Substitutions in an antibody Fv modelled against a Bacillales sporulation protein

The Fv covered a largely helical surface of a sporulation protein from Bacillales, where a polar stretch of helix lay beside the hydrophobic and acidic residues of the C-terminus. Every structure and binding outcome described here was computed, not measured.

Target sequence: MDKTLGYLREILSNYNDGHNEGRQIYHKLSEGNFTSEGDFVRHLNQKEINFLNKILPNEINYAKEEQDEKRAHELNEVFELLY

Starting Fv: VH: EVQLQQPGPVLVKPGPSVKISCKASGFTFTDYAMHWVKQSHGKSLEWIGLVITVNGMAYYNQQFKGKATLTVDTSSSTAYMDLNSLTSEDSAVYYCTRHENNDTELAVWGTGTTVTVSS VL: QIVLTQSPALMAASPGEKVTITCSVSSSSKYDDLHWYQQKSETSPKPWIYGTSNLASGVPVRFSGSGSGTSYSLTISSMEAEDAATYYCQQRDGKLDTFGGGTKLEIK

The two are predicted to dock like this:
């Protein structure tokens, strides 16, 4: 699995309960054989993209507040590919 | 039918600001980013910026930072662009446009709003 | 921020001539895609070619697109009068988009 997508999968484990899109994306990451974050994003539907657009700003900010610069950077690499 | 409706021509004086609307219909507004493009008479297209409608975050071409402010009102499915400190250099047609399915193609274009700044 | 350079800025072609318009990109984008738009006077741009080589709906098959990396082109195999227009290339780099300067194509 791509290193960036590994960070994404890790945070999505916190959204399994009560979030259909969180479970769907987690499942795609676990079953998919994506070679890059760009390859992954092209396989998302609009509901999944909207979900990531809602949660990633907060997760990136949280990583920055924890001084986890690597996590903040890798999550932002995914976020930069979303509209 | 997917549409982006913009107001007709506006004539304004230098100095104040103008706010241009882009009313979306025929699609789920929060599923897309809304882009804005400037075209001065007889000139090329200039990308101004976008707003991600679901979270309200805006991103700008460096040339337009401080000039343009992009916002959305999701309850009315409307995007807005505010141009401040108007000069004759701001006279142009302004388009709103929408991408296709998180693709980079700008597939749907608004009707365009001609802004004329005259002293 | 990437720069798209179109060439030529202005050209004319007779009916039946082959036309090639180029778009050079200052650096490769992560998407490796480039889009083309056709614009006729006093109207909004129309999607024409997307993803480098895919024709938008209703675009005649005499149009084609090609390229990769930093060099892309739009080709008309046989010019027709209705092809007279301005053509713009566009590419995304992250959250930012950029248009080329345009190529105005006239009919002789």
């Amino acid at each position: 699995m791509d290193k960036t997508l590994g960070y994404l999968r890790e945070i999505l484990s916190n959204y399994n309960d009560g979030h259909n899109e969180g479970r769907q994306i987690y499942h795609k990451l676990s079953e998919g054989n994506f070679t890059s974050e760009g390859d992954f994003v092209r396989h998302l539907n609009q509901k999944e993209i909207n979900f990531l657009n809602k949660i990633l700003p907060n997760e990136i900010n949280y990583a920055k507040e924890e001084q986890d610069e690597k996590r903040a950077h890798e999550l932002n690499e995914v976020f930069e590919l979303l509209y | 039918e997917v549409q982006l409706q913009q107001p007709g021509p506006v004539l304004v004086k230098p100095g104040p600001s103008v706010k241009i609307s882009c009313k979306a219909s025929g699609f789920t507004f929060t599923d897309y980013a809304m882009h804005w493009v400037k075209q001065s008479h007889g000139k090329s297209l200039e990308w101004i910026g976008l707003v991600i409608t679901v979270n309200g975050m805006a991103y700008y071409n460096q040339q337009f930072k401080g000039k343009a402010t992009l916002t959305v009102d999701t309850s009315s499915s409307t995007a807005y662009m505010d141009l401040n400190s108007l000069t004759s250099e701001d006279s142009a047609v302004y388009y709103c446009t929408r991408h296709e399915n998180n693709d980079t193609e700008l597939a749907v274009w608004g009707t365009g709003t001609t802004v004329t700044v005259s002293s | 921020q990437i720069v798209l350079t179109q060439s030529p800025a202005l050209m004319a072609a007779s009916p039946g001539e082959k036309v090639t318009i180029t778009c050079s990109v200052s650096s490769s984008s992560k998407y490796d895609d480039l889009h083309w738009y056709q614009q006729k006077s006093e109207t909004s741009p129309k999607p024409w070619i997307y993803g480098t080589s895919n024709l938008a709906s209703g675009v005649p098959v005499r149009f084609s697109g090609s390229g990769s990396g930093t060099s892309y082109s739009l080709t008309i195999s046989s010019m027709e009068a209705e092809d007279a227009a301005t053509y713009y290339c566009q590419q995304r780099d992250g959250k930012l988009d950029t248009f080329g300067g345009g190529t105005k194509l006239e009919i002789k």

Residues are numbered sequentially along each chain, not by an antibody convention. Fv residues are marked heavy or light, and unmarked residues belong to the target. Initially, heavy CDR-H1 and CDR-H2 lay along the helix from Q46 to P57, the light chain met R42 and residues from E77 onward, and both chains surrounded the terminal Y83. Each mutant was made from, and compared with, the best design so far, called the parent sequence.

Mutant 1. Heavy V54I/N101Q was combined with light Y31Q. Heavy V54 had packed against N50 and K54, and heavy N101 had grazed Q46, while light Y31 had rested on L81 and hydrogen-bonded to R42 through its own backbone. The modelled interaction got stronger, and this became the parent sequence. Heavy I54 also reached N53, and heavy Q101 packed against and hydrogen-bonded to Q46, whereas light Q31 only brushed L81. Light R92 and K95 gained hydrogen bonds with E80, and heavy T30 lost its bond to N50. The longer heavy side chains may have reached the helix more easily, but no substitution was tested alone.

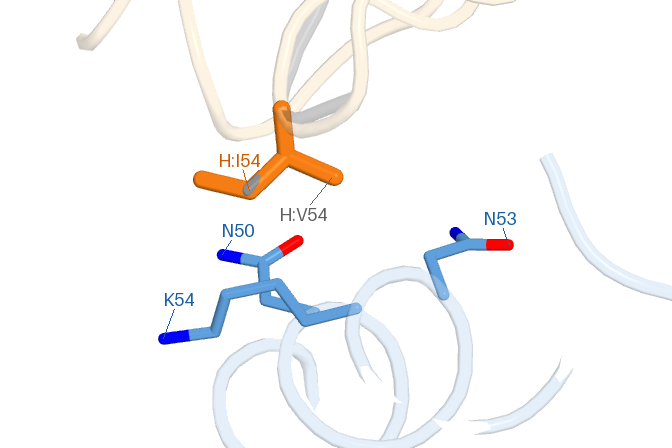
Heavy V54I beside N50, N53 and K54, with the old side chain gray, the new one orange and target residues blue. These views use one predicted model apiece and draw its polar contacts as dashes; the text goes by what most predictions agree on, which may be fewer bonds.

Mutant 2. Heavy H99E replaced a CDR-H3 histidine that had packed against Y83. The mutant was predicted to bind better and was carried forward. The glutamate scarcely reached Y83, and heavy A33, H35 and L50 also lost their packing against it. The contacts did not explain the gain, although they suggested that this enclosure of the tyrosine was dispensable.

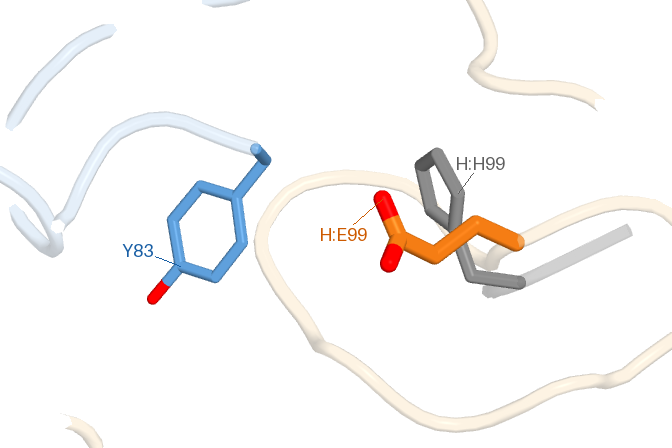
Heavy H99E and target Y83.

Mutant 3. In heavy M57L/D103S, the methionine had lain against P57 and the aspartate had been at the edge of Y83. The pair outperformed the parent sequence in silico and replaced it. Heavy L57 kept the proline contact, and heavy S103 remained peripheral. Heavy I52 gained packing against F79, while heavy Q101 lost its packing against Q46. A less flexible hydrophobic side chain may have suited the proline, or removing a charge near the acidic C-terminus may have helped; the effects were not separated.

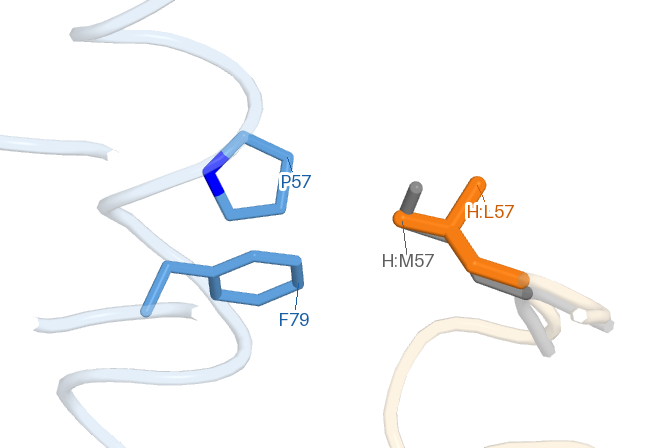
Heavy M57L with P57 and F79.

Mutant 4. Light K95H changed a CDR-L3 lysine that had packed against F79 and E80, hydrogen-bonded to the backbones of F79 and L82, and bonded to E80 through its own backbone. A large predicted loss followed, and the lysine was kept. No reliable binding pose emerged. Lysine can deliver a positive charge to the exposed carbonyls at the end of a helix, which the shorter, mostly neutral histidine probably could not do.

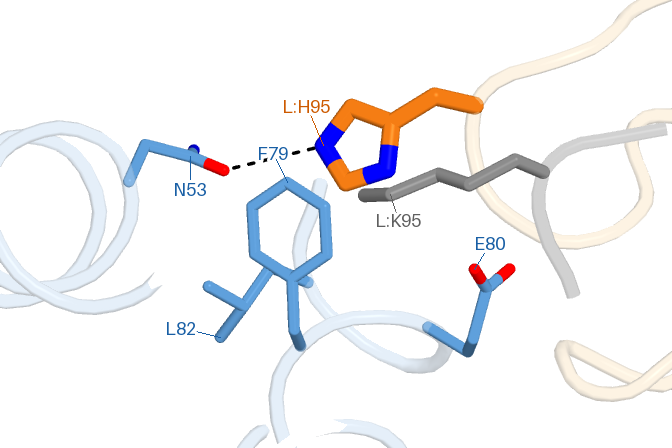
Light K95H among N53, F79, E80 and L82.

Mutant 5. Heavy L57T altered the leucine resting on P57. This single substitution was predicted to weaken binding greatly and was dropped. The complex could not be modelled with confidence. Since both methionine and leucine had covered the proline, threonine was probably too short and polar for this spot.

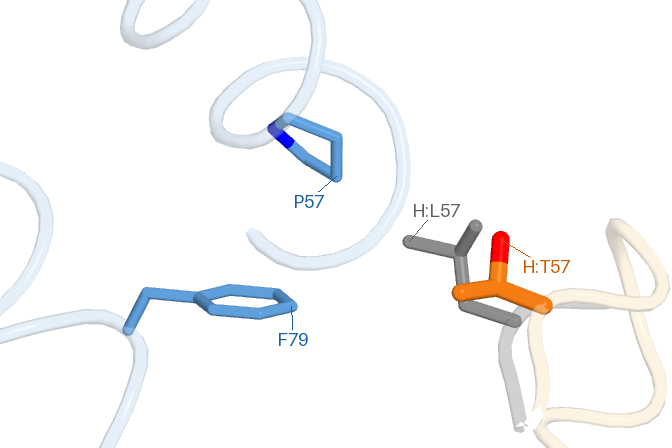
Heavy L57T, laid onto the earlier pose, with P57 and F79.

Mutant 6. Heavy Y59R/N102R put arginines in place of a tyrosine packed against F79 and an asparagine packed against Y83. The mutant underperformed badly in silico, leaving the parent sequence unchanged. It had no dependable pose. Long, charged side chains may have fitted poorly against these aromatic rings, though either substitution could have been responsible.

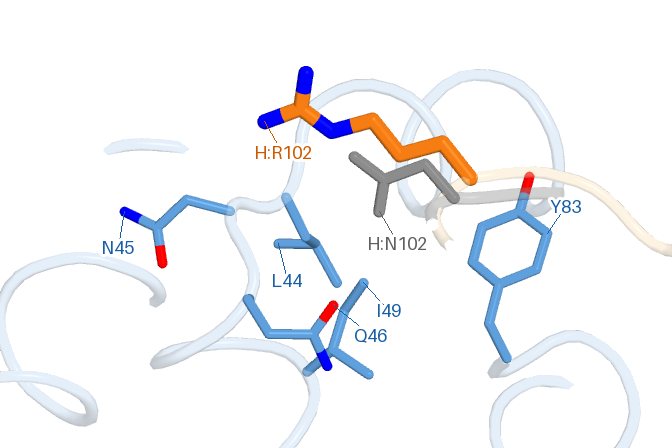
Heavy N102R, laid onto the earlier pose, near L44, N45, Q46, I49 and Y83.

Mutant 7. Heavy N55L/S103Y was joined with light K95H. Heavy N55 had hydrogen-bonded to the N53 backbone, heavy S103 had grazed Y83, and light K95 had engaged F79, E80 and L82. Predicted binding was much worse, and the mutant was set aside. Its placement on the target was uncertain. Leucine cannot make the asparagine's side-chain hydrogen bond, but light K95H had caused a large loss alone, so the heavy substitutions could not be judged.

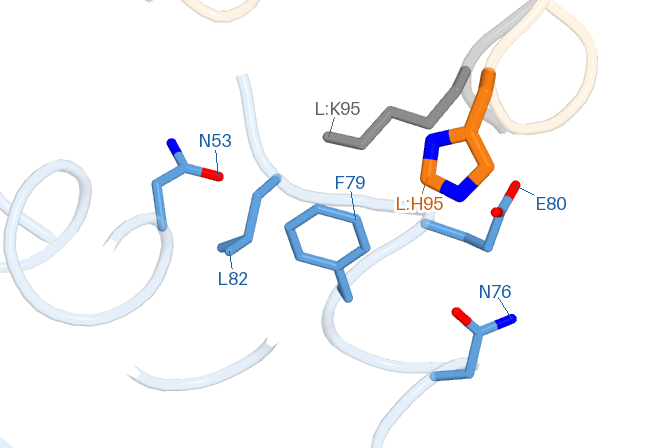
Light K95H, laid onto the earlier pose, with N53, N76, F79, E80 and L82.

Mutant 8. Heavy Y59V/N102S/S103Y shortened the residues packed against F79 and Y83, respectively, and enlarged the serine bordering Y83. The modelled interaction got far weaker, so none was retained. No convincing pose was obtained. As in mutant 6, heavy Y59 and N102 were replaced together, hinting that at least one supplied a specific fit, although crowding by heavy Y103 was also possible.

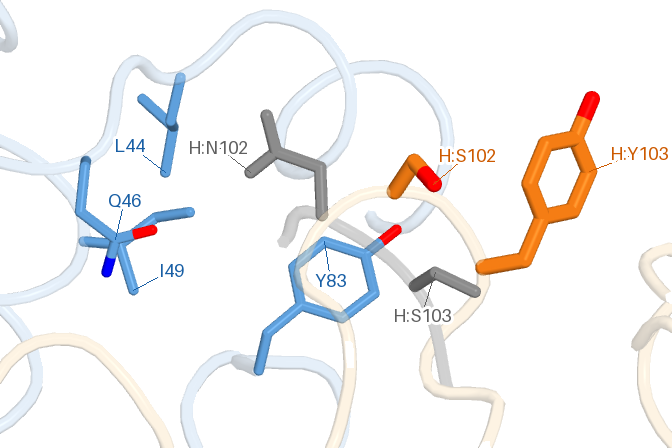
Heavy N102S/S103Y, laid onto the earlier pose, near L44, Q46, I49 and Y83.

Mutant 9. Heavy I52Q/S103D was paired with light L34V. The isoleucine had packed against N53 and F79, the serine had brushed Y83, and the leucine had made no consistent target contact. The result was a large predicted loss, and the parent sequence stood. The pose was unresolved. Heavy D103 had been present in earlier parent sequences, so a polar amide against F79 seemed a likelier cause, though an indirect effect of light V34 was not excluded.

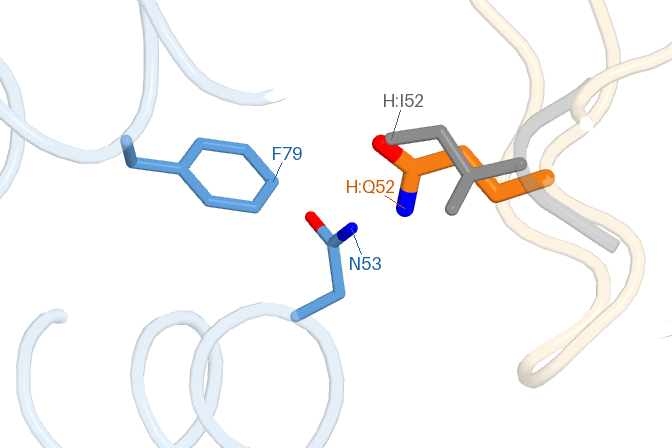
Heavy I52Q, laid onto the earlier pose, with N53 and F79.

Mutant 10. Heavy S103M lengthened the serine at the margin of Y83. Predicted binding was essentially unchanged, and the serine stayed. Methionine likewise made only glancing contact, while heavy Q101 regained packing against Q46. This position appeared to lie too far out for added hydrophobic surface to help.

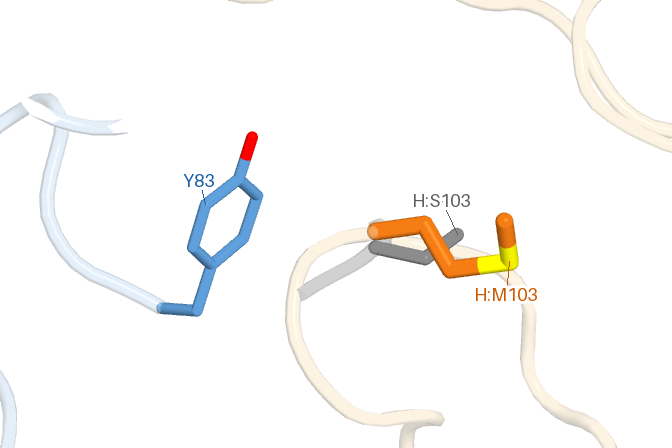
Heavy S103M and target Y83.

Mutant 11. Heavy D31E accompanied light Q31S/G94R. Heavy D31 had packed against Q46, bonded to it through its own backbone and hydrogen-bonded to N50. Light Q31 had by then formed a hydrogen bond to the E80 backbone, and light G94 had skimmed E80. This mutant was predicted to bind far worse and was discarded. It gave no trustworthy pose. Glutamate may have overshot N50, serine may have fallen short of E80, or arginine may have strained a loop that needed glycine.

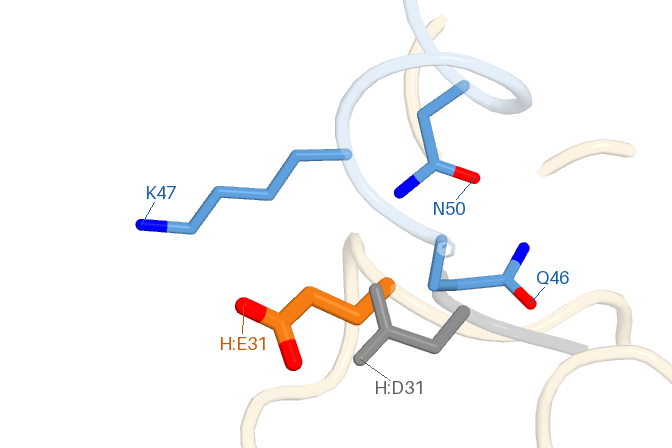
Heavy D31E beside Q46, K47 and N50.

Mutant 12. Heavy I54T changed the isoleucine packed against K54. The substitution underperformed by a wide margin in silico and was not kept. No pose could be assigned confidently. Threonine is close in shape to the valine tolerated earlier, so its hydroxyl was the likelier problem, perhaps because this position lay against the hydrocarbon part of the lysine.

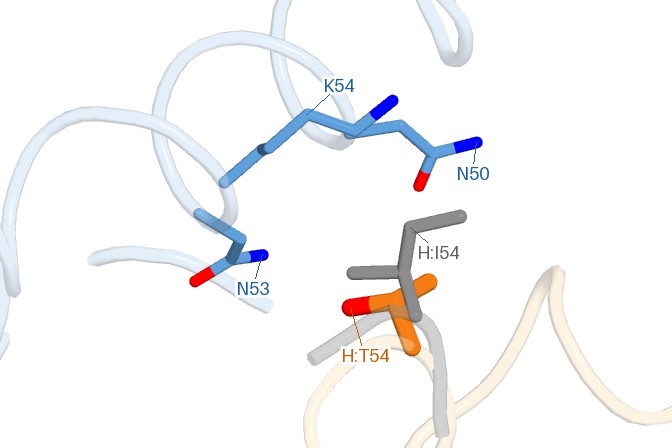
Heavy I54T with N50, N53 and K54.

Mutant 13. Heavy L57Q/S103D was combined with light K30R. Heavy L57 had covered P57, heavy S103 had grazed Y83, and light K30 had only brushed E80 and L81. Together they were predicted to weaken binding sharply, and the parent sequence was retained. The pose was again unreliable. A polar residue against P57 echoed mutant 5, but the other substitutions may have contributed.

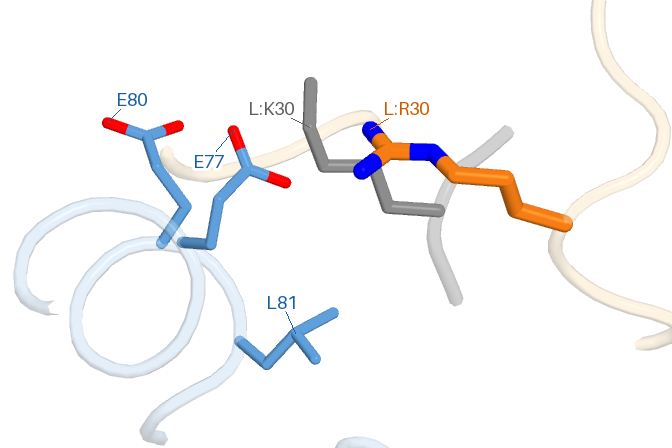
Light K30R, laid onto the earlier pose, near E77, E80 and L81.

Mutant 14. Heavy D31H/L57M/N102L altered the residues contacting Q46 and N50, P57, and Y83, respectively. The modelled interaction became much weaker, and the mutant was rejected. No well-defined complex resulted. Heavy M57 had been accommodated before, so suspicion fell mainly on replacing the small polar residues heavy D31 and N102.

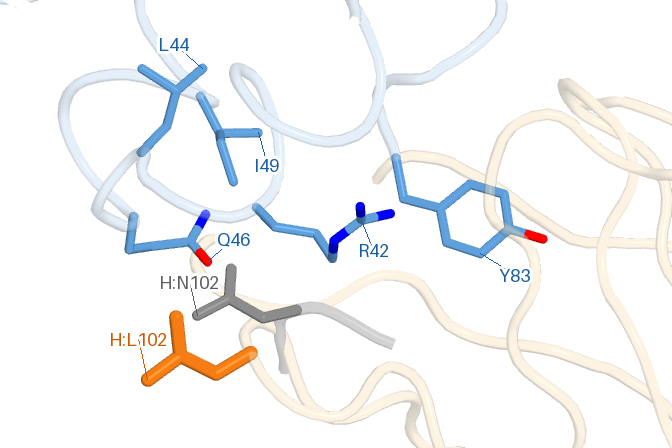
Heavy N102L with R42, L44, Q46, I49 and Y83.

Mutant 15. Light K30L replaced the CDR-L1 lysine on the fringe of E80 and L81. It produced a large predicted loss and was not adopted. The Fv shifted, with the leucine packing against V41, R42 and Y83. Heavy I52 and N55 picked up P57 and light K95 bonded to N53, but heavy D31 lost its contacts with Q46 and N50. The leucine may have favored another hydrophobic patch at the expense of that polar anchor.

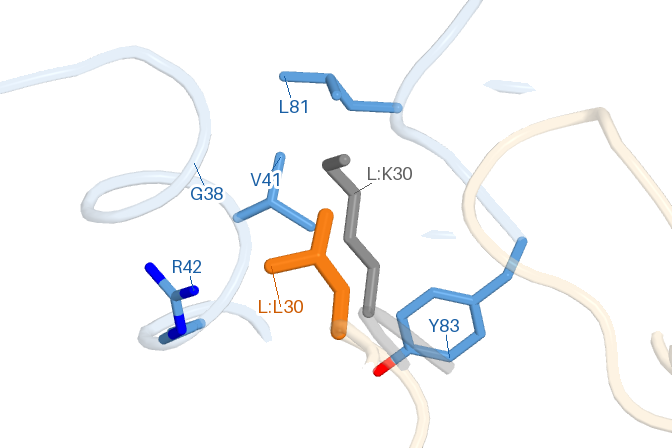
Light K30L, with the old binder laid onto the new pose, near G38, V41, R42, L81 and Y83.

Mutant 16. Heavy Q101N and light Q31Y restored the starting residues where glutamines had hydrogen-bonded to Q46 and the E80 backbone, respectively. The mutant was predicted to bind much worse, so both glutamines stayed. Heavy N101 still bonded to Q46, while light Y31 bonded to the L81 backbone and packed against L81 and Y83. At least one glutamine therefore mattered in this background. Loss of the E80 bond was a possible reason, but the added packing left the size of the effect unexplained.

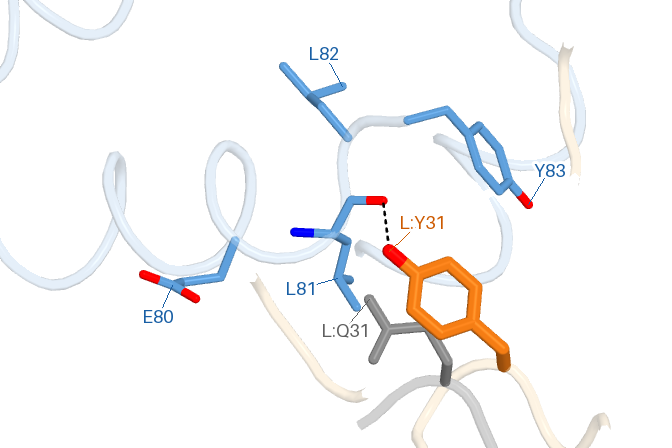
Light Q31Y with E80, L81, L82 and Y83.

The best design was mutant 3, carrying heavy V54I/M57L/H99E/N101Q/D103S and light Y31Q. It was predicted to bind far better than the starting Fv, with moderate confidence in the modelled interface.

Final Fv: VH: EVQLQQPGPVLVKPGPSVKISCKASGFTFTDYAMHWVKQSHGKSLEWIGLVITINGLAYYNQQFKGKATLTVDTSSSTAYMDLNSLTSEDSAVYYCTREEQNSTELAVWGTGTTVTVSS VL: QIVLTQSPALMAASPGEKVTITCSVSSSSKQDDLHWYQQKSETSPKPWIYGTSNLASGVPVRFSGSGSGTSYSLTISSMEAEDAATYYCQQRDGKLDTFGGGTKLEIK

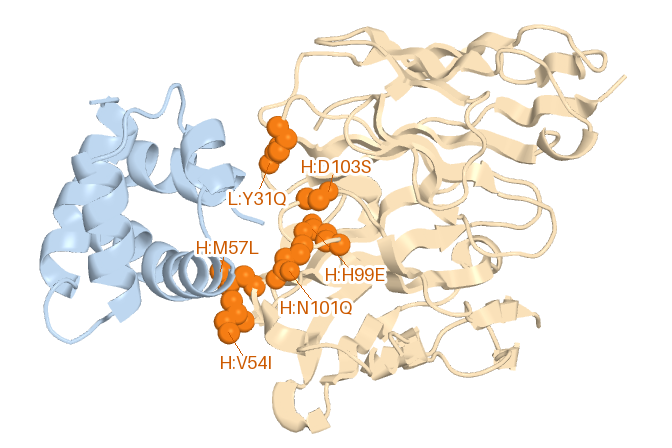
The final complex, with the target pale blue, the binder pale orange and side chains differing from the start as orange spheres.

Against this target, the predictions favored hydrophobic CDR-H2 side chains along the helix, with isoleucine at heavy 54 against K54 and leucine at heavy 57 against P57, as well as lysine at light 95 to bond to the F79 and L82 backbones. Single substitutions supported these positions and also favored glutamate over histidine at heavy 99. With less direct evidence, the models favored heavy I52 and Y59 against F79, heavy N102 and T104 against Y83, and hydrogen-bonding side chains elsewhere: heavy D31 and Q101 at Q46 and N50, heavy N55 at N53, and light Q31 at E80. Heavy 103 accepted serine or methionine about equally. The predictions argued against polar residues at heavy 54 and 57, histidine at light 95 and leucine at light 30, and gave no reason to pursue more packing around Y83 for its own sake.